# Reshaping a helical minibinder against dTDP-4-dehydrorhamnose 3,5-epimerase

An arginine near the end of the target chain stood out at this site, offering a positive charge, a long side chain to lie against and a backbone available for hydrogen bonding. It belonged to a surface made mostly of loops on a bacterial dTDP-4-dehydrorhamnose 3,5-epimerase. All structures and changes in binding described here were predicted by computer, not measured.

Target sequence: MIFKEQKIKGVFLIEHEPFSDHRGKLERHFCAKEYEDAGINPRICQTNLSYNTCKGTLRGFHYQKPPNAECKTISCLKGEIYDIVVDLRGDSKTFMQWQSFTLGESQQSSLYLPGGCANAFLTIKDETVVLYYMSEFYAPDSYCGLRYDDPIFRFRWPENPAVLSEKDRNYPDFNRDGLK

Starting binder: MDEYSSSEEDEEDREFAQARYRQILNMVEGMSPEERAEYKASIRRFLERNEPYMESGSARGVEAYLFALLKEYAQ

The two are predicted to dock like this:
Amino acid sequence: MIFKEQKIKGVFLIEHEPFSDHRGKLERHFCAKEYEDAGINPRICQTNLSYNTCKGTLRGFHYQKPPNAECKTISCLKGEIYDIVVDLRGDSKTFMQWQSFTLGESQQSSLYLPGGCANAFLTIKDETVVLYYMSEFYAPDSYCGLRYDDPIFRFRWPENPAVLSEKDRNYPDFNRDGLK
Amino acid sequence: MDEYSSSEEDEEDREFAQARYRQILNMVEGMSPEERAEYKASIRRFLERNEPYMESGSARGVEAYLFALLKEYAQ
Repeated sequence: MIFKEQKIKGVFLIEHEPFSDHRGKLERHFCAKEYEDAGINPRICQTNLSYNTCKGTLRGFHYQKPPNAECKTISCLKGEIYDIVVDLRGDSKTFMQWQSFTLGESQQSSLYLPGGCANAFLTIKDETVVLYYMSEFYAPDSYCGLRYDDPIFRFRWPENPAVLSEKDRNYPDFNRDGLK
Repeated sequence: MDEYSSSEEDEEDREFAQARYRQILNMVEGMSPEERAEYKASIRRFLERNEPYMESGSARGVEAYLFALLKEYAQ
């Protein structure tokens, strides 16, 4: 795998390097040794699959507060997503900055984000499947979110969301004290 | 460690906060007067919500410098 650090320190675009033959392809999606060699967290406590029926489905932004701040690896197994990562680390040189990524079947890439970063995605195609590797367990008391249209960030989405949960629609405007 | 290293780290943090602030000013220049007023109001609300955090001395580094610049902008 090829690990490309992004402008937000600790965020990586991971290229899988598939091997192809007449049967199809084989690609490595995870290797603990390659993660460690790249200086990122190889811990996987949970893997989650997100099945998104309709194009324009929004999920996020989601993150967990310390001590349950998780690192994530995000892959789009079927379809396509537009993913935004936001840096919520108060001691980061890129605090409150964000970057967007396109992930899909043709990109053959995963997105890694460290603890203290949040992500959201918007599905660009119907029947989109997203796979997460999580370095921490789901911890409801630490679970937090940002609204996709929070005015302080001025996020830029390729289209308006068509489908999102009431929870994701109704996160309050960002409050720094919520990151404690 | 000596004060010399601490002074260099503070200067770097100020530079990063100034660079971010310039990006915000450039974005604002592309807005309509109405959009600019709405964004400025959103910054005021953000600063008001976070006043206890800022006054407690919890904000440090880039965060502290950026909040001070945003406060100046939103006056």

The binder had 75 residues and three helices. A script chose the replacements, and each round was built on, and compared with, the best design so far.

## Round 1: Asp13 to Tyr, Arg20 to Leu, Gln23 to Val

On the binder's first helix, Asp13 formed a salt bridge with target Lys93, while Arg20 lay against target Gln97 and Gln23 grazed it. Changing them to Tyr, Leu and Val was strongly disfavored by the calculation. No reliable complex was predicted. Losing three polar side chains may have suited this polar patch poorly.

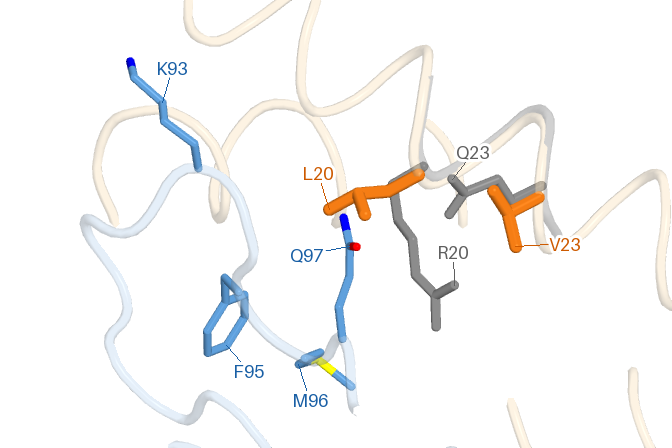
Arg20 to Leu and Gln23 to Val overlaid on the earlier pose near target Lys93 and Gln97, with old side chains gray, new ones orange and target residues blue. Throughout, dashed lines are the polar contacts of just the one model drawn; the description keeps to bonds found in a majority of the models.

## Round 2: Arg20 to Leu

Binder Arg20, the neighbor of target Gln97, became Leu on its own. The calculation disfavored this and could not place the binder with confidence. Leucine lacks arginine's reach and polar tip, which may have mattered in the starting design.

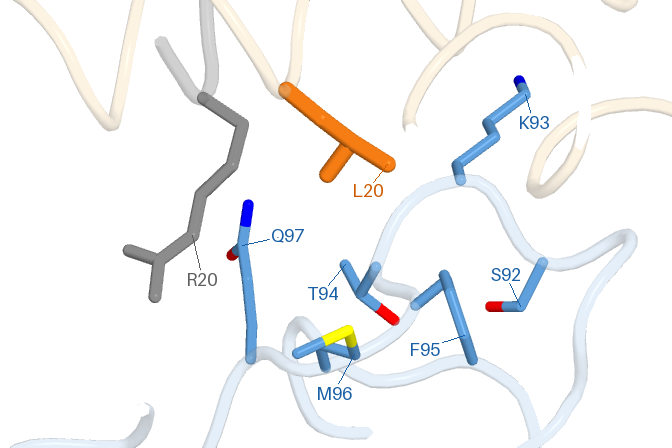
Arg20 to Leu near target Lys93, Thr94 and Gln97.

## Round 3: Phe16 to Asp, Arg49 to Tyr

Binder Phe16 rested on target Lys93. On the second helix, Arg49 paired with target Asp173 and hydrogen-bonded to the backbone of target Phe174. Replacing them with Asp and Tyr was disfavored. The pose was uncertain, and neither replacement could be blamed separately.

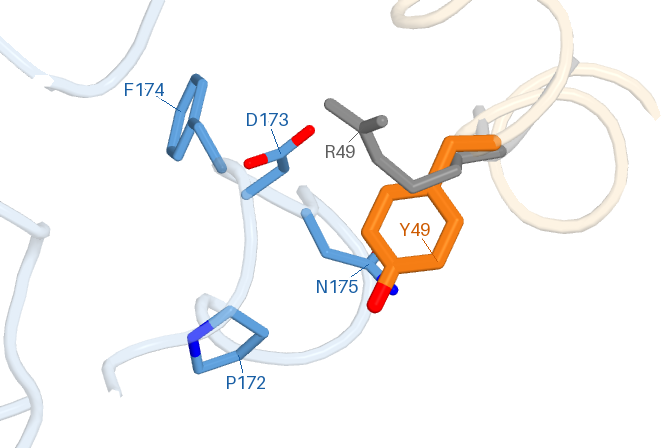
Arg49 to Tyr beside target Asp173, Phe174 and Asn175.

## Round 4: Phe16 to Asp, Arg36 to Glu, Met54 to Leu

Phe16 to Asp, beside target Lys93, now came with Arg36 to Glu and Met54 to Leu, at second-helix positions lacking steady target contact. The calculation was essentially indifferent, so the starting design stayed. Asp16 still touched Lys93, suggesting that this contact needed no ring, and binder Phe67 took over from Phe46 in touching target Met96.

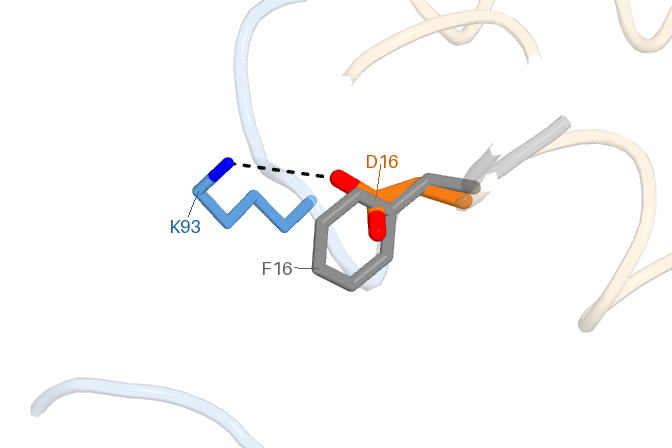
Phe16 to Asp beside target Lys93.

## Round 5: Gln23 to Asn, Phe46 to Ser, Arg49 to Lys

Binder Phe46, on the second helix, sat among target Met96, Ile152 and Phe174. It became Ser, alongside Gln23 to Asn near target Gln97 and Arg49 to Lys at target Asp173. The calculation strongly disfavored the set and found no dependable pose. A small, polar serine probably left the hydrophobic patch uncovered, though the other replacements may have contributed.

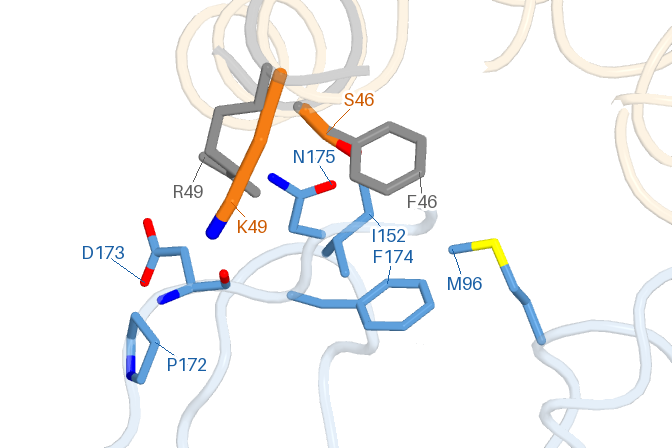
Arg49 to Lys and Phe46 to Ser overlaid on the earlier pose near target Met96, Ile152, Asp173 and Phe174.

## Round 6: Ser42 to Ala, Tyr53 to Gln

Binder Ser42 touched target Pro151, while Tyr53 lay against target Arg176 and Asp177, hydrogen-bonding to the arginine. Ala and Gln at these second-helix positions were neither favored nor disfavored, and were not kept. Ala42 retained the proline contact, Gln53 hydrogen-bonded to Asp177, and binder Glu35 gained a salt bridge with target Arg154. These gains may have offset the lost tyrosine contacts.

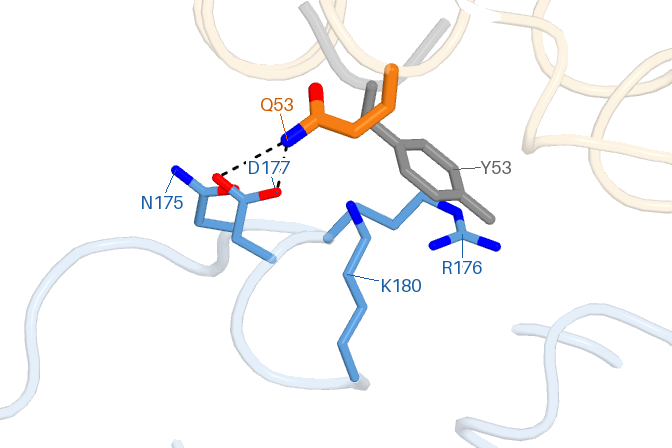
Tyr53 to Gln near target Arg176 and Asp177.

## Round 7: Asp13 to Tyr, Ser42 to Phe, Arg49 to Leu

Binder Asp13 and Arg49, salt-bridged to target Lys93 and Asp173, became Tyr and Leu, while Ser42, against target Pro151, became Phe. This was heavily disfavored, with no trustworthy placement. Crowding at the proline and the loss of both charge pairs were possible causes.

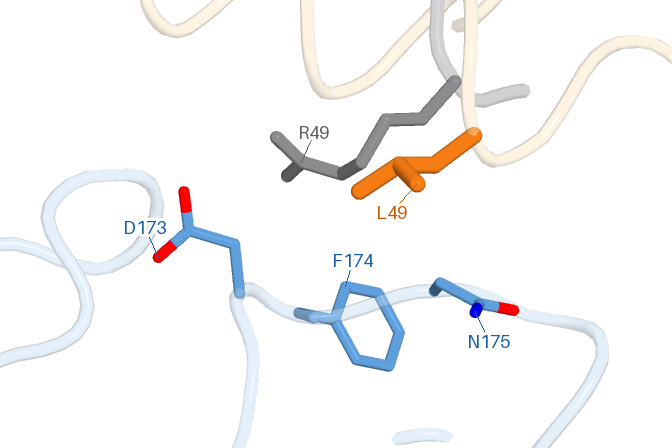
Arg49 to Leu beside target Asp173, Phe174 and Asn175.

## Round 8: Phe16 to Pro, Met31 to Ile, Glu63 to Lys

Binder Phe16 touched target Lys93, loop residue Met31 touched target Arg154, and third-helix Glu63 formed a salt bridge with target Arg176. The calculation strongly disfavored Pro, Ile and Lys in their places. The complex was unresolved, but proline tends to disrupt helices, and Lys63 would be expected to repel Arg176.

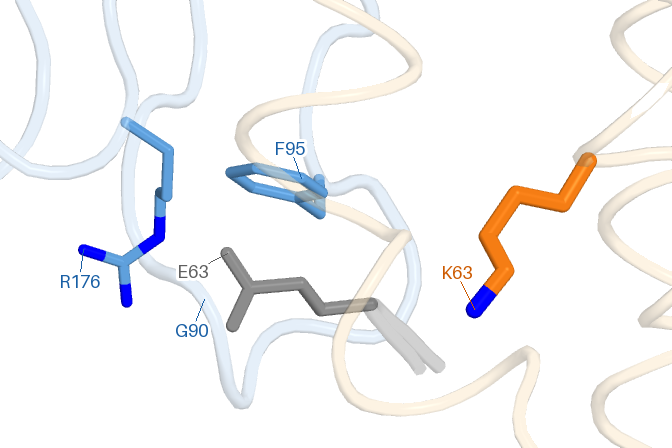
Glu63 to Lys overlaid on the earlier pose near target Gly90, Phe95 and Arg176.

## Round 9: Ser42 to Ala, Arg49 to Tyr, Val62 to Ile

Binder Ser42 met target Pro151, Arg49 paired with target Asp173, and third-helix Val62 touched target Ser92 and Lys93. Their replacement by Ala, Tyr and Ile was favored by the calculation, and all three were carried forward.

Tyr49 lay along target Asp173 and Asn175, with a backbone hydrogen bond to the latter. Ala42 kept Pro151 and Ile62 kept Ser92. Binder Gln23, Glu35 and Glu63 gained polar links to target Gln97, Arg154 and Gly90, respectively, although Asp13 lost its salt bridge and Glu63 no longer nestled against Arg176. The binder may have settled better overall, but no single replacement could take the credit.

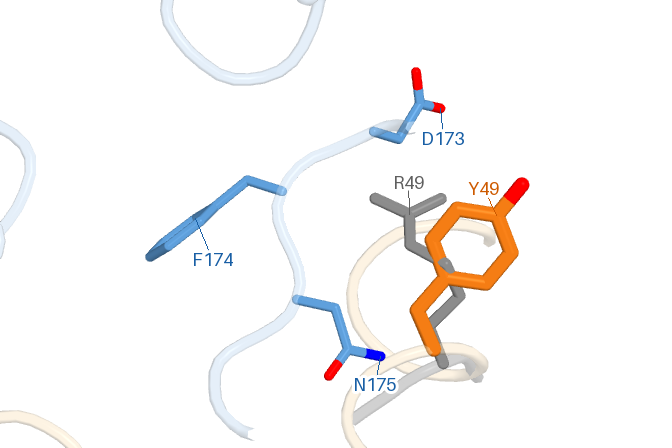
Arg49 to Tyr with target Asp173, Phe174 and Asn175.

## Round 10: Asn50 to Asp, Tyr53 to Phe

Binder Asn50 and Tyr53 both hydrogen-bonded to target Arg176, Asn50 to its backbone. Changing them to Asp and Phe was strongly disfavored and left the pose in doubt. Each replacement roughly preserved shape while removing a hydrogen-bond donor, suggesting that shape alone was insufficient here.

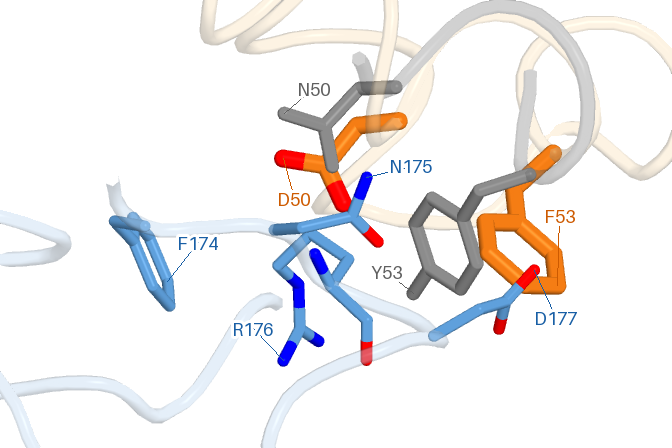
Tyr53 to Phe and Asn50 to Asp overlaid on the earlier pose near target Asn175, Arg176 and Asp177.

## Round 11: Phe16 to Asp

Binder Phe16, still against target Lys93, became Asp with no accompanying change. The calculation favored it, and it joined the best design so far. Asp16 kept the lysine contact, while binder Gln23 lost its hydrogen bond to target Gln97. A negative charge may suit Lys93, although no salt bridge appeared.

Rounds 3 and 4 had shown no gain with Asp16, so its value seemed to depend on context. Indeed, this design differed from that of round 3 only by Ala42 and Ile62.

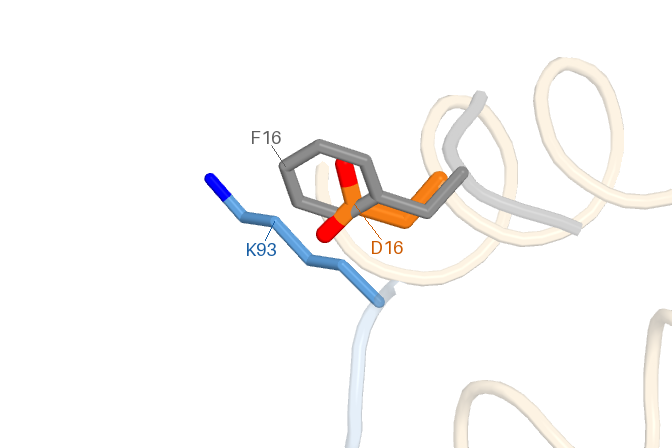
Phe16 to Asp next to target Lys93.

## Round 12: Arg20 to Val, Ser56 to Gln, Glu63 to Gln

Binder Arg20 now hydrogen-bonded to the backbone of target Phe95 and Met96, Glu63 engaged target Gly90 and Arg176, and Ser56 had no steady partner. Val at position 20 with Gln at the other two was strongly disfavored. No convincing complex emerged. Neutralizing Glu63 would remove its salt bridge, a plausible but unisolated cause.

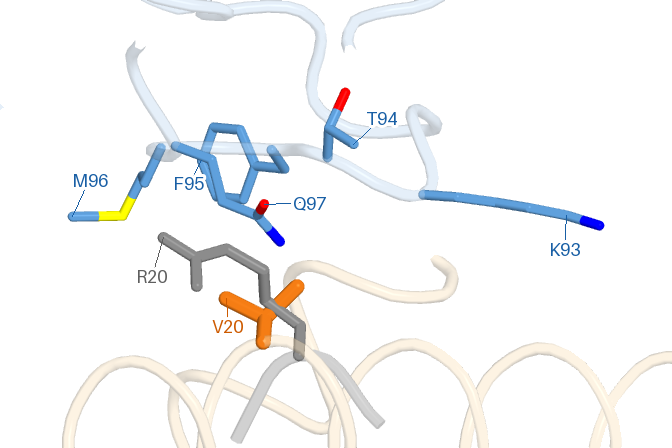
Arg20 to Val near target Thr94, Phe95, Met96 and Gln97.

## Round 13: Ala42 to Met, Glu63 to Trp

Met replaced binder Ala42 at target Pro151, and Trp replaced Glu63 among target Gly90, Phe95 and Arg176. The calculation disfavored the pair by a wide margin, giving no reliable pose. Either larger side chain may have crowded the interface, and tryptophan could not supply the negative charge.

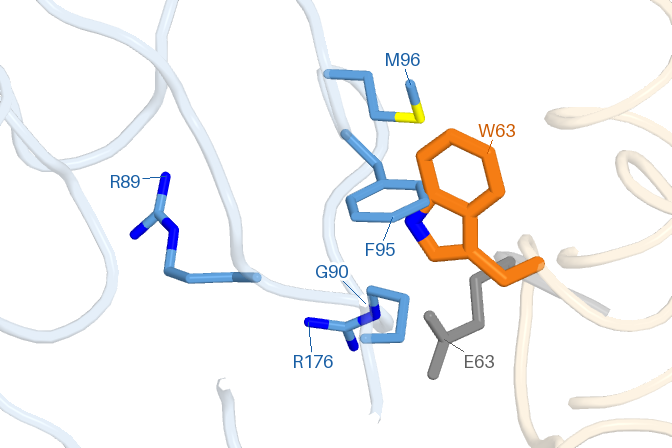
Glu63 to Trp overlaid on the earlier pose near target Gly90, Phe95 and Arg176.

## Round 14: Arg20 to Leu, Glu51 to Arg

Binder Arg20, which touched target Thr94 and Gln97 besides making its backbone bonds, became Leu. Glu51, without a steady target contact, became Arg. The pair was favored by the calculation and retained.

Leu20 lay against target Lys93, Thr94 and Gln97, and binder Gln23 regained its hydrogen bond to Gln97. Arg51 found no lasting partner. Because Leu20 had been disfavored in round 2, either the intervening replacements let it fit or Arg51 helped indirectly; the contacts could not settle which.

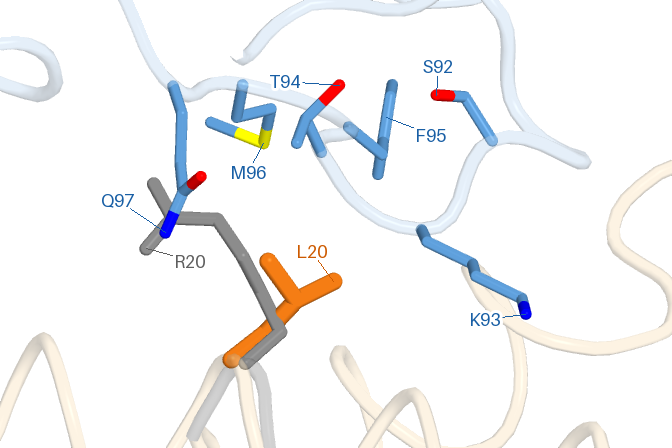
Arg20 to Leu among target Lys93, Thr94 and Gln97.

## Round 15: Glu29 to Lys, Tyr49 to Lys

Lysines replaced binder Glu29, which had no steady target contact, and Tyr49, which spanned target Asp173, Phe174 and Asn175. The calculation strongly disfavored the result. Neither lysine held onto the target, the binder shifted, and its Asn50 and Tyr53 lost contact with target Asn175 and Asp177, respectively. Losing the broad tyrosine ring was the likelier cause.

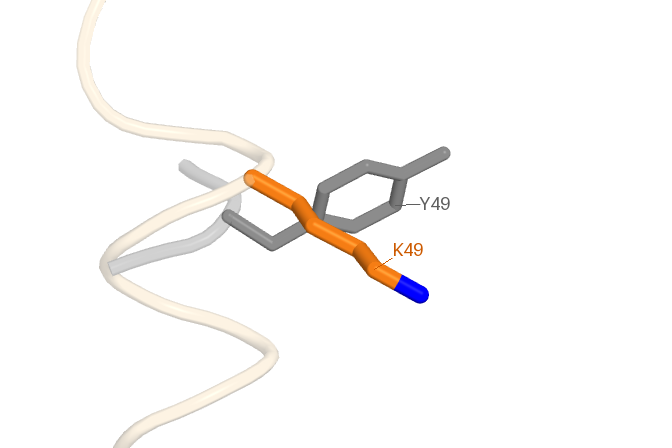
Tyr49 to Lys, with the old binder overlaid on the new pose and no target residue near enough to draw.

## Round 16: Tyr39 to Val

Second-helix Tyr39, resting against target Ile152 and Arg154, became Val. This lone replacement was strongly disfavored, and the binder's placement became uncertain. Valine was probably too short to span those residues, and it also suits helices poorly.

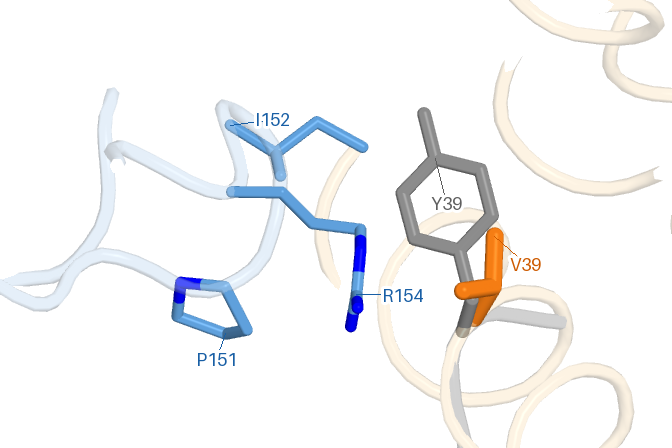
Tyr39 to Val overlaid on the earlier pose near target Pro151, Ile152 and Arg154.

## Round 17: Asp16 to Trp, Phe46 to Asn, Phe67 to Val

Binder Asp16 touched target Lys93, Phe46 covered the hydrophobic patch, and third-helix Phe67 met target Phe95 and Arg176. Trp, Asn and Val in their places were heavily disfavored. No credible pose remained. As in round 5, lost aromatic packing was a reasonable suspect, though it was not tested alone.

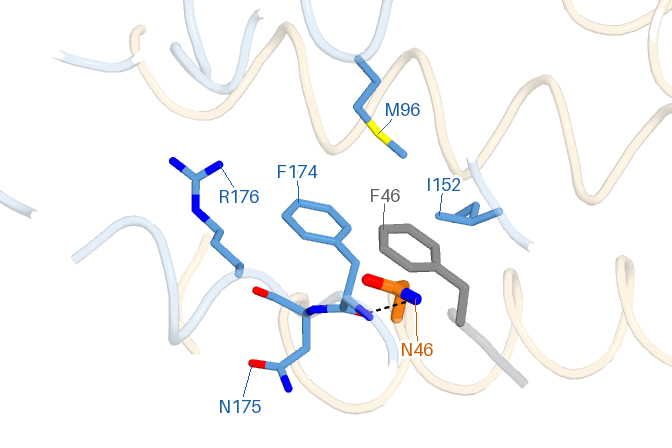
Phe46 to Asn near target Met96, Ile152 and Phe174.

## Round 18: Tyr49 to Ala, Ile62 to Thr

Binder Tyr49, along target Asp173 through Asn175, became Ala, and Ile62, against target Asp91 and Ser92, became Thr. The calculation strongly disfavored this pair. Ala49 only brushed Asn175, Thr62 kept only Asp91, and binder Asn50 lost its hydrogen bond to the backbone of target Phe174. The smaller side chains probably covered too little of the two loops.

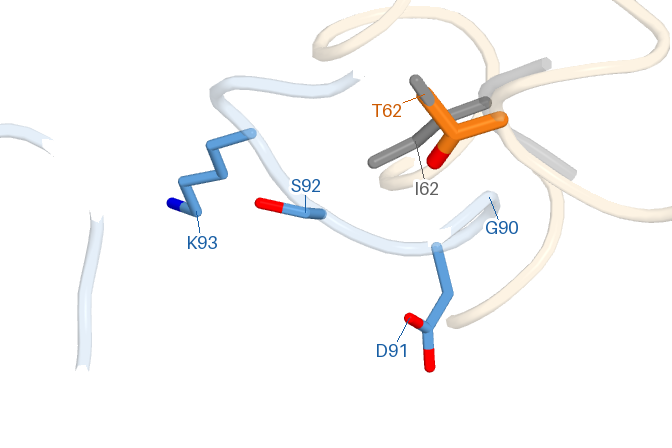
Ile62 to Thr near target Asp91 and Ser92.

## The resulting design

The best design overall came from round 14 and was strongly favored over the start, with a confidently predicted interface. It carried Phe16 to Asp, Arg20 to Leu, Ser42 to Ala, Arg49 to Tyr, Glu51 to Arg and Val62 to Ile.

Final binder: MDEYSSSEEDEEDREDAQALYRQILNMVEGMSPEERAEYKAAIRRFLEYNRPYMESGSARGIEAYLFALLKEYAQ

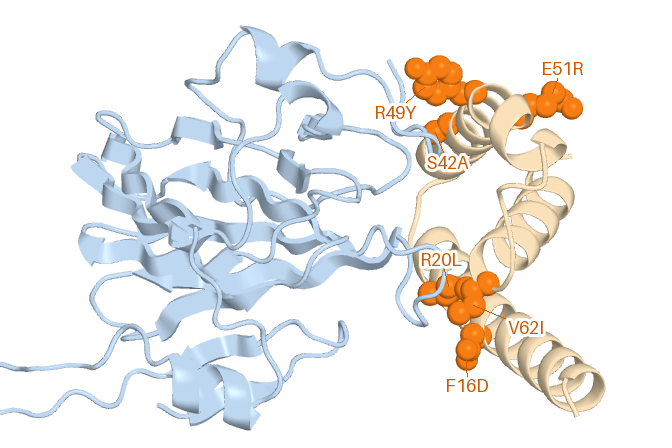
The final complex, with the target pale blue, the binder pale orange and side chains that differ from the start as orange spheres.

## What this target wants from a binder

The predictions favored an aromatic face on the binder's second helix: Tyr39 against target Ile152 and Arg154, Phe46 among target Met96, Ile152 and Phe174, and Tyr49 along target Asp173 through Asn175. Around target Arg176, they favored hydrogen-bonding side chains at binder positions 50 and 53, a negative charge at 63 and a ring at 67. A small residue at binder position 42 and Ile at 62 completed the fit, while Asp16 and Leu20 were favored only in certain backgrounds.

The predictions argued against shortening Tyr39 to Val, making position 46 small and polar, placing Lys, Leu or Ala at 49, enlarging 42, removing the charge at 63, or putting proline in the first helix. Only the first of these was tested alone, so the others remain inferences from combined replacements.